The target is the VirE N-terminal domain-containing protein from Prevotellaceae.

Target sequence: MDKMYEMSYFNGPITNKVPLTTLGLIEVAAIVKSKELEPQTMLLRTITDHEAARQYKGSNFPYVTPAGVFSYCSDASLVRHSSVLCMDLDHVEDVDGLKQKLIADPHFKTLMAFRSPSGDGLKWFIEIDLTRCNHRQWFDAVRNYLMSLYGLSPKQADPSVRNESRACFLCYDPEVYVNPVLTVDK

Starting binder sequence: MRELIDGMSFEDFVMFFVLVSLVERLRAEERGENEDPALRLDDEDRALLRELMGDPFVRRALREFER

A model of the two together, with the target as the first chain:
Amino acid sequence: MDKMYEMSYFNGPITNKVPLTTLGLIEVAAIVKSKELEPQTMLLRTITDHEAARQYKGSNFPYVTPAGVFSYCSDASLVRHSSVLCMDLDHVEDVDGLKQKLIADPHFKTLMAFRSPSGDGLKWFIEIDLTRCNHRQWFDAVRNYLMSLYGLSPKQADPSVRNESRACFLCYDPEVYVNPVLTVDK
Amino acid sequence: MRELIDGMSFEDFVMFFVLVSLVERLRAEERGENEDPALRLDDEDRALLRELMGDPFVRRALREFER
Repeated sequence: MDKMYEMSYFNGPITNKVPLTTLGLIEVAAIVKSKELEPQTMLLRTITDHEAARQYKGSNFPYVTPAGVFSYCSDASLVRHSSVLCMDLDHVEDVDGLKQKLIADPHFKTLMAFRSPSGDGLKWFIEIDLTRCNHRQWFDAVRNYLMSLYGLSPKQADPSVRNESRACFLCYDPEVYVNPVLTVDK
Repeated sequence: MRELIDGMSFEDFVMFFVLVSLVERLRAEERGENEDPALRLDDEDRALLRELMGDPFVRRALREFER
């Protein structure tokens, strides 16, 4: 396939549940690395009131559905799974340190990782194989792994966001990691 | 614990953590502690749990992990 790890892309606000287009993971990483989202990302990080920050994020950021291509942003509307799981890690004391440890993890193949819109979390994209267990079982397993081996707390890896249509907001991160295997194509 | 994990193939490792997660959810359900319906085991979860618990290697690994 010309595009690897396809997922749906949505214009903001978060209440818009109809996808604009389908992007491969490399295209998503390019958006994150570009300066397109820099103004709203930097503004978001100045907002100290948590509810105001949440509302600003939901109103002003585009998002993807990392689990795949959807006709509408709901679990029942999954058209095809991307073979990707995105873990949304919050309240991370040392985001850069955790990112480097996860990239070096000996068990899970990191496809992409970038700092969350709030700046105190990490979006961690890994490849998964659905032949033996489903998406939600993968989420639970990876979450338990992170808690057991990396010492993350339950609040840092929220269990309630395990569904396939979980939105992942894109933001500006010039240090976005992309697995070199994905960029070496002749 | 890390030594146990490092000794597993990737496939065994993934399925092991799937098992750990299913067992934790089952135990919470048995104690009446799962208030979120989305976290309750469905038929697919129960079938997979039954399959995994039928493997002696998997059962042994779970016992060592829980110590």

All structures and binding outcomes described here are computed predictions, not measurements.

The first candidate makes two substitutions in the binder, M15I and L39D, and computed binding goes down sharply. M15, in helix 2, rests against target R132, and the loop residue L39 against target R162. Their replacements only graze these arginines, and binder F10 loses its contact with target F108. Aspartate might seem a natural partner for arginine, but an arginine also offers a long surface to pack against, which the shorter side chains probably cover less well.

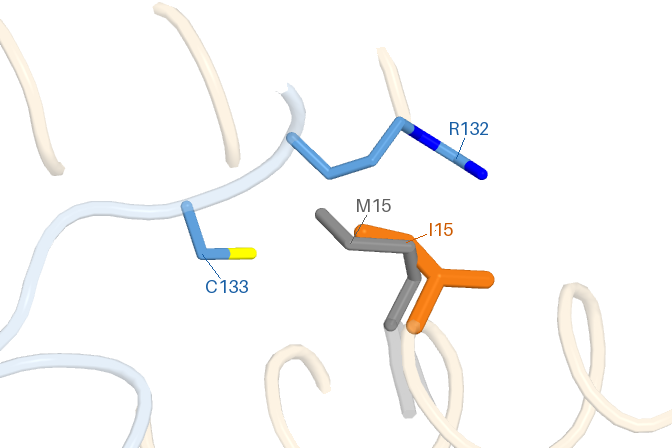
M15I near target R132 and C133, with the old side chain in gray, the new one in orange and target residues in blue. The close-ups each come from a single predicted structure, whose polar contacts are dashed; the text goes by what most predictions agree on, which may be fewer bonds.

Applied to the starting design, F13V and L39F are predicted to strengthen binding. In helix 2, V13 keeps the contacts with target H107 and Y145 but gives up F108. F39 lies against target P159 as well as R162. Binder V14 takes over from F10 in touching target F108, and binder F17 now reaches target S148 and L149. A smaller residue at 13 may let the helix settle differently, though either substitution could be responsible. Both are carried forward.

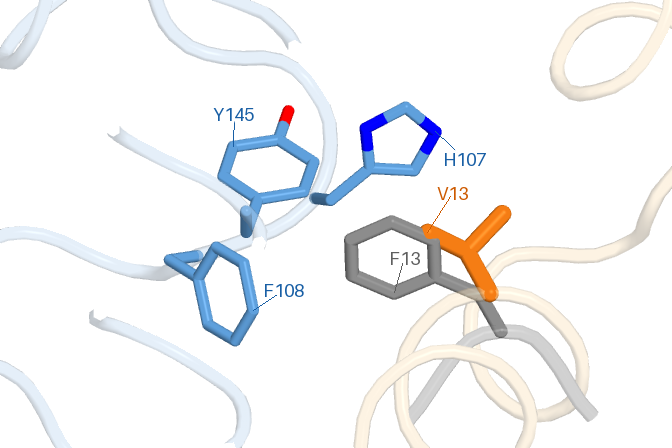
F13V beside target H107, F108 and Y145.

With V14F and D45W, predicted binding is much weaker than for the best design so far. Binder V14 sits against target F108 and W138, while binder D45, in helix 3, hydrogen-bonds to target Q137. The candidate cannot be placed reliably on the target, so its contacts are unknown. Plausibly, phenylalanine crowds a space suited to valine, or tryptophan disrupts a small polar contact.

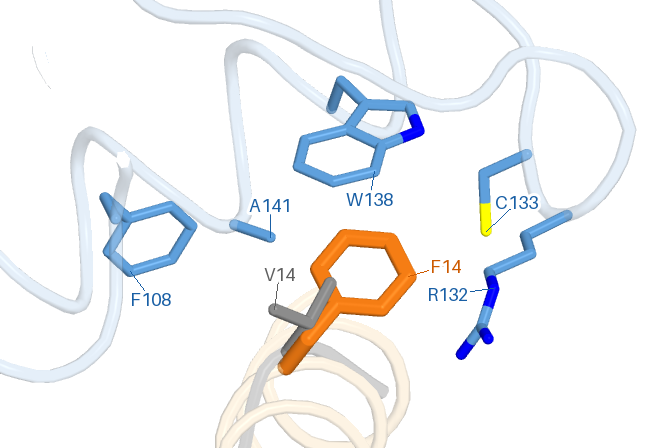
V14F among target F108, R132, C133, W138 and A141.

The next candidate pairs V13D with D42W, and computed binding goes far down. Beforehand, V13 touches target H107 and Y145, and the binder's loop residue D42 forms a salt bridge with target R136. No dependable bound arrangement emerges afterward. Pressing a charge against aromatic rings and removing a salt bridge could each be costly.

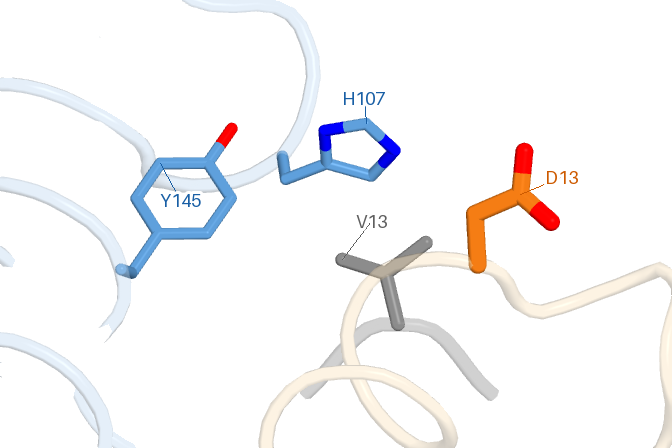
V13D next to target H107 and Y145.

I5V together with F10S makes predicted binding stronger. In helix 1, I5 only brushes target H107, and V5 lightly touches both H107 and L149. In helix 2, S10 retains the packing that F10 has with target H107 and adds a hydrogen bond to its backbone. Binder V13 also gains contact with target F108. The hydroxyl's new bond is a reasonable explanation, although the two substitutions are not tested separately. This candidate becomes the best design so far.

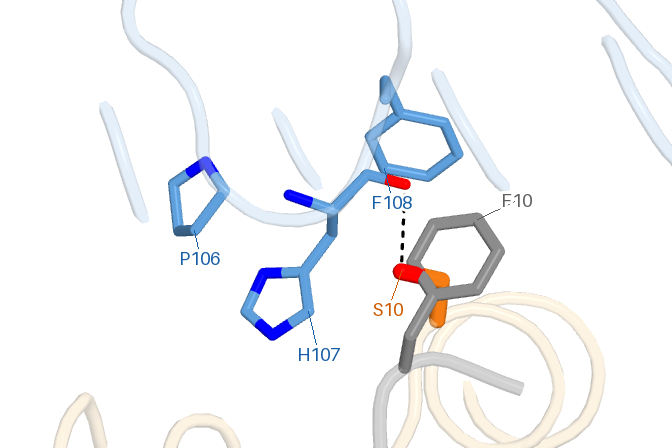
F10S with target P106, H107 and F108.

Combining V5E and L52P is predicted to weaken binding greatly. The light contacts of V5 with target H107 and L149 vanish, as does that of L52 with target R132. Binder R2 also loses its packing and hydrogen bond with target L149, and binder V13 leaves target F108. Proline lacks the backbone hydrogen that a helix needs and may distort helix 3, while glutamate may be a poor neighbor for the target's leucine.

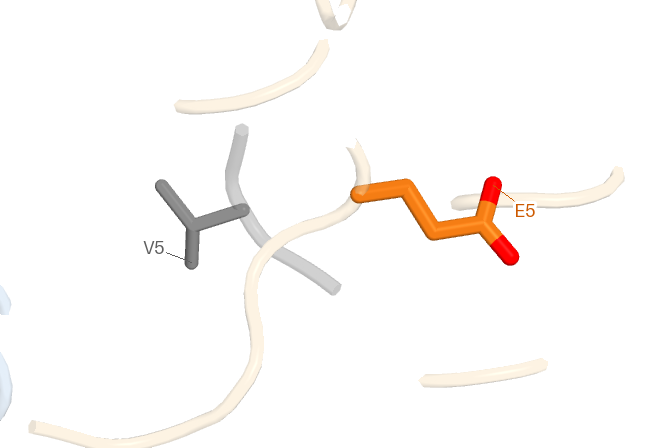
V5E, with the old binder laid onto the new pose and no target residue close enough to draw.

When R2M and F17Q are introduced, computed binding goes down. M2 still touches target L149 but lacks the arginine's hydrogen bond to that residue's backbone. Q17 keeps target A141, N144 and Y145, yet misses S148 and L149, which the phenyl ring reaches. Binder S21 also loses hydrogen bonds to target D140 and N144, and binder V13 loses target F108. The pair appears to loosen the binder's hold along this target helix.

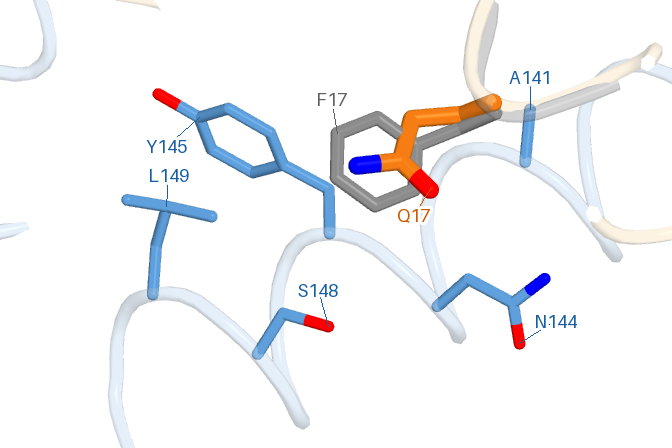
F17Q alongside target A141, N144, Y145, S148 and L149.

For the candidate carrying E11Q and V13S, predicted binding is weaker. Q11 remains against target R132, but a neutral amide cannot preserve the glutamate's salt bridge. S13 touches only target H107, whereas valine also meets F108 and Y145. New hydrogen bonds form from binder V5 and M8 to target H107, and from binder S10 to target P106. They apparently do not make up for the lost charge pairing and nonpolar contact.

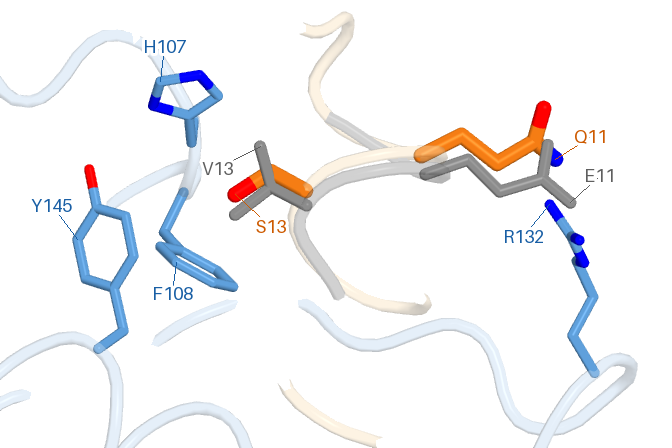
V13S and E11Q with target H107, F108, R132 and Y145.

M1V and F16L come next, and computed binding goes up. V1 lies against target L149 just as methionine does, and binder position 16 has no consistent target contact with either side chain. The differences appear elsewhere: the backbones of binder V5 and M8 hydrogen-bond to target H107, and binder L48 meets target C133, while binder V13 loses target F108. The binder may sit a little differently, but contacts at the substituted positions do not explain the gain. Both substitutions join the best design so far.

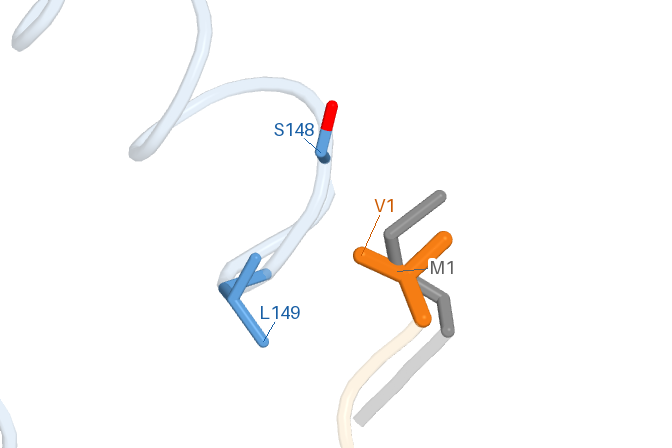
M1V near target S148 and L149.

Predicted binding is far weaker after D6N and R25T. D6, in helix 1, makes no lasting contact with the target. R25, in helix 2, forms a salt bridge with target D140, although it also lies near the positive charge of target R162. The candidate has no trustworthy placement. Loss of the salt bridge is the more obvious suspect, but an effect of N6 cannot be excluded.

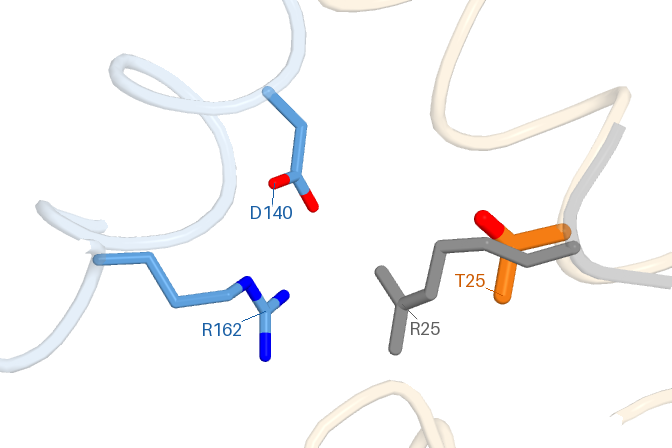
R25T near target D140 and R162, with the variant laid onto the earlier design's pose.

Another candidate combines V13N with R25Y, and computed binding goes down steeply. Again, the complex is too uncertain for new contacts to be read. Asparagine puts a polar group where valine meets target H107 and Y145, and tyrosine cannot supply the charge that pairs with target D140. Every polar replacement tried at binder position 13 accompanies a decline, though always alongside a second substitution.

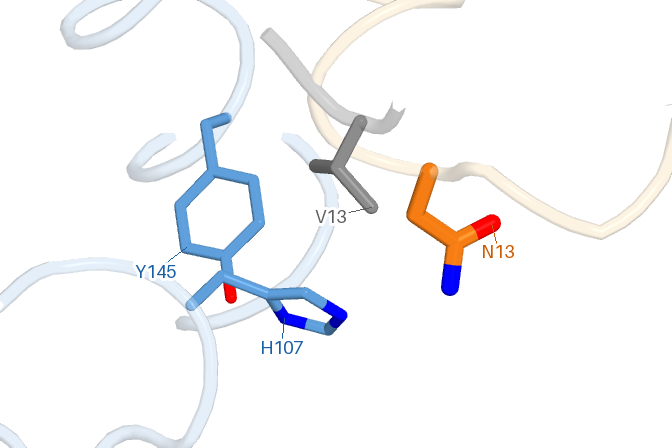
V13N beside target H107 and Y145.

The substitutions F17I and F39L are predicted to weaken binding by a wide margin. I17 keeps target A141 and Y145 and picks up F108, but loses N144, S148 and L149. L39 holds neither target P159 nor R162 consistently. Binder R2 also comes away from target L149, and binder V5 loses its hydrogen bond to target H107. Being hydrophobic may not be enough at position 17, since a short, branched side chain cannot span the same surface as a ring.

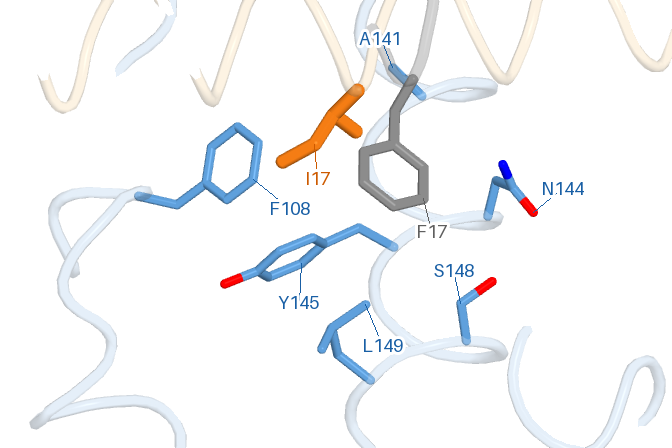
F17I among target F108, A141, N144, Y145, S148 and L149.

Pairing F39L with F57Y leaves computed binding essentially unchanged. Here L39 stays against target R162, though not P159, and binder position 57, in helix 4, has no regular target contact before or after. Binder S10 adds a hydrogen bond to the backbone of target P106. Leucine thus seems tolerable at 39, which points to F17I as the likelier cause of the previous decline. The best design so far is retained.

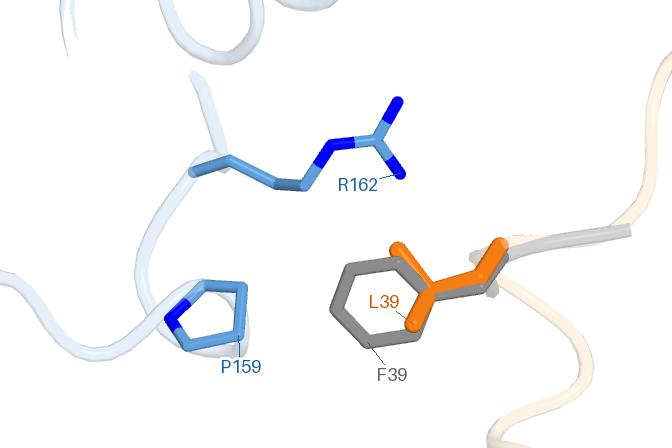
F39L next to target P159 and R162.

With M8L and D45S, computed binding goes down a long way. The backbone at loop position 8 still hydrogen-bonds to target H107, and S45 still hydrogen-bonds to target Q137, so these contacts do not account for the drop. Elsewhere, binder V5 loses its packing with target H107 and L149, and binder V18 trades target A141 for C133. An indirect shift in the fit is possible.

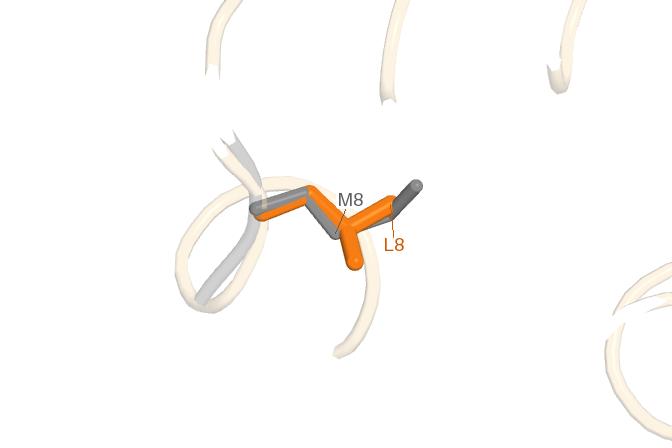
M8L, with no target residue close enough to draw.

V18Y combined with F39D gives much weaker predicted binding. In helix 2, V18 sits on the small target residue A141, whereas Y18 lies against Q137 and D140 instead. D39 forms a salt bridge with target R162 in place of the ring's packing with P159 and R162. Binder V5, S10 and S21 also lose packing contacts. Tyrosine may be too bulky here, and the new salt bridge is not enough to rescue the pair.

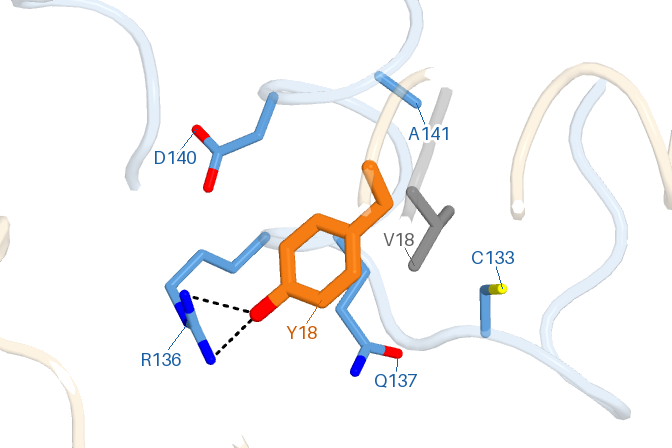
V18Y with target C133, R136, Q137, D140 and A141.

The best design overall carries M1V, I5V, F10S, F13V, F16L and L39F. Its predicted binding is far stronger than that of the starting design, and its interface is modelled with confidence.

Final binder sequence: VRELVDGMSSEDVVMLFVLVSLVERLRAEERGENEDPAFRLDDEDRALLRELMGDPFVRRALREFER

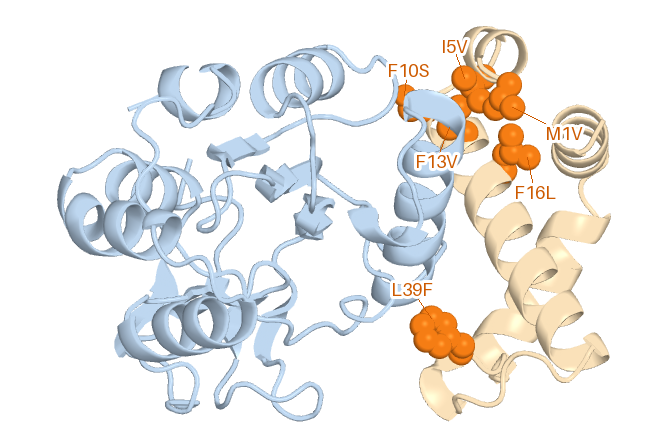
The whole final complex, with the target in pale blue, the binder in pale orange and the side chains that differ from the start as orange spheres.

Because substitutions come in pairs, the preferences of single positions remain inferences. The predictions favor a binder whose helix 2 carries the nonpolar center of the interface. Compact valines at 13, 14 and 18 cover target H107, F108, W138, A141 and Y145, and a phenylalanine at 17 spans the target helix from A141 to L149. In the binder's loop, phenylalanine or leucine at 39 suits target R162.

Around that center, the predictions favor matched polar partners. Binder S10 and R2 hydrogen-bond to the backbones of target H107 and L149, respectively. Binder S21 bonds to target D140 and N144, and binder D45 to target Q137. Salt bridges join binder E11 to target R132 and binder R25 to target D140.

The changes to avoid in the binder are those that accompany weaker predicted binding: polar residues at 13, large aromatics at 14 or 18, loss of the ring at 17, acidic residues at 5 or 39, proline in helix 3, and removal of the charged side chains at 2, 11, 25 or 45.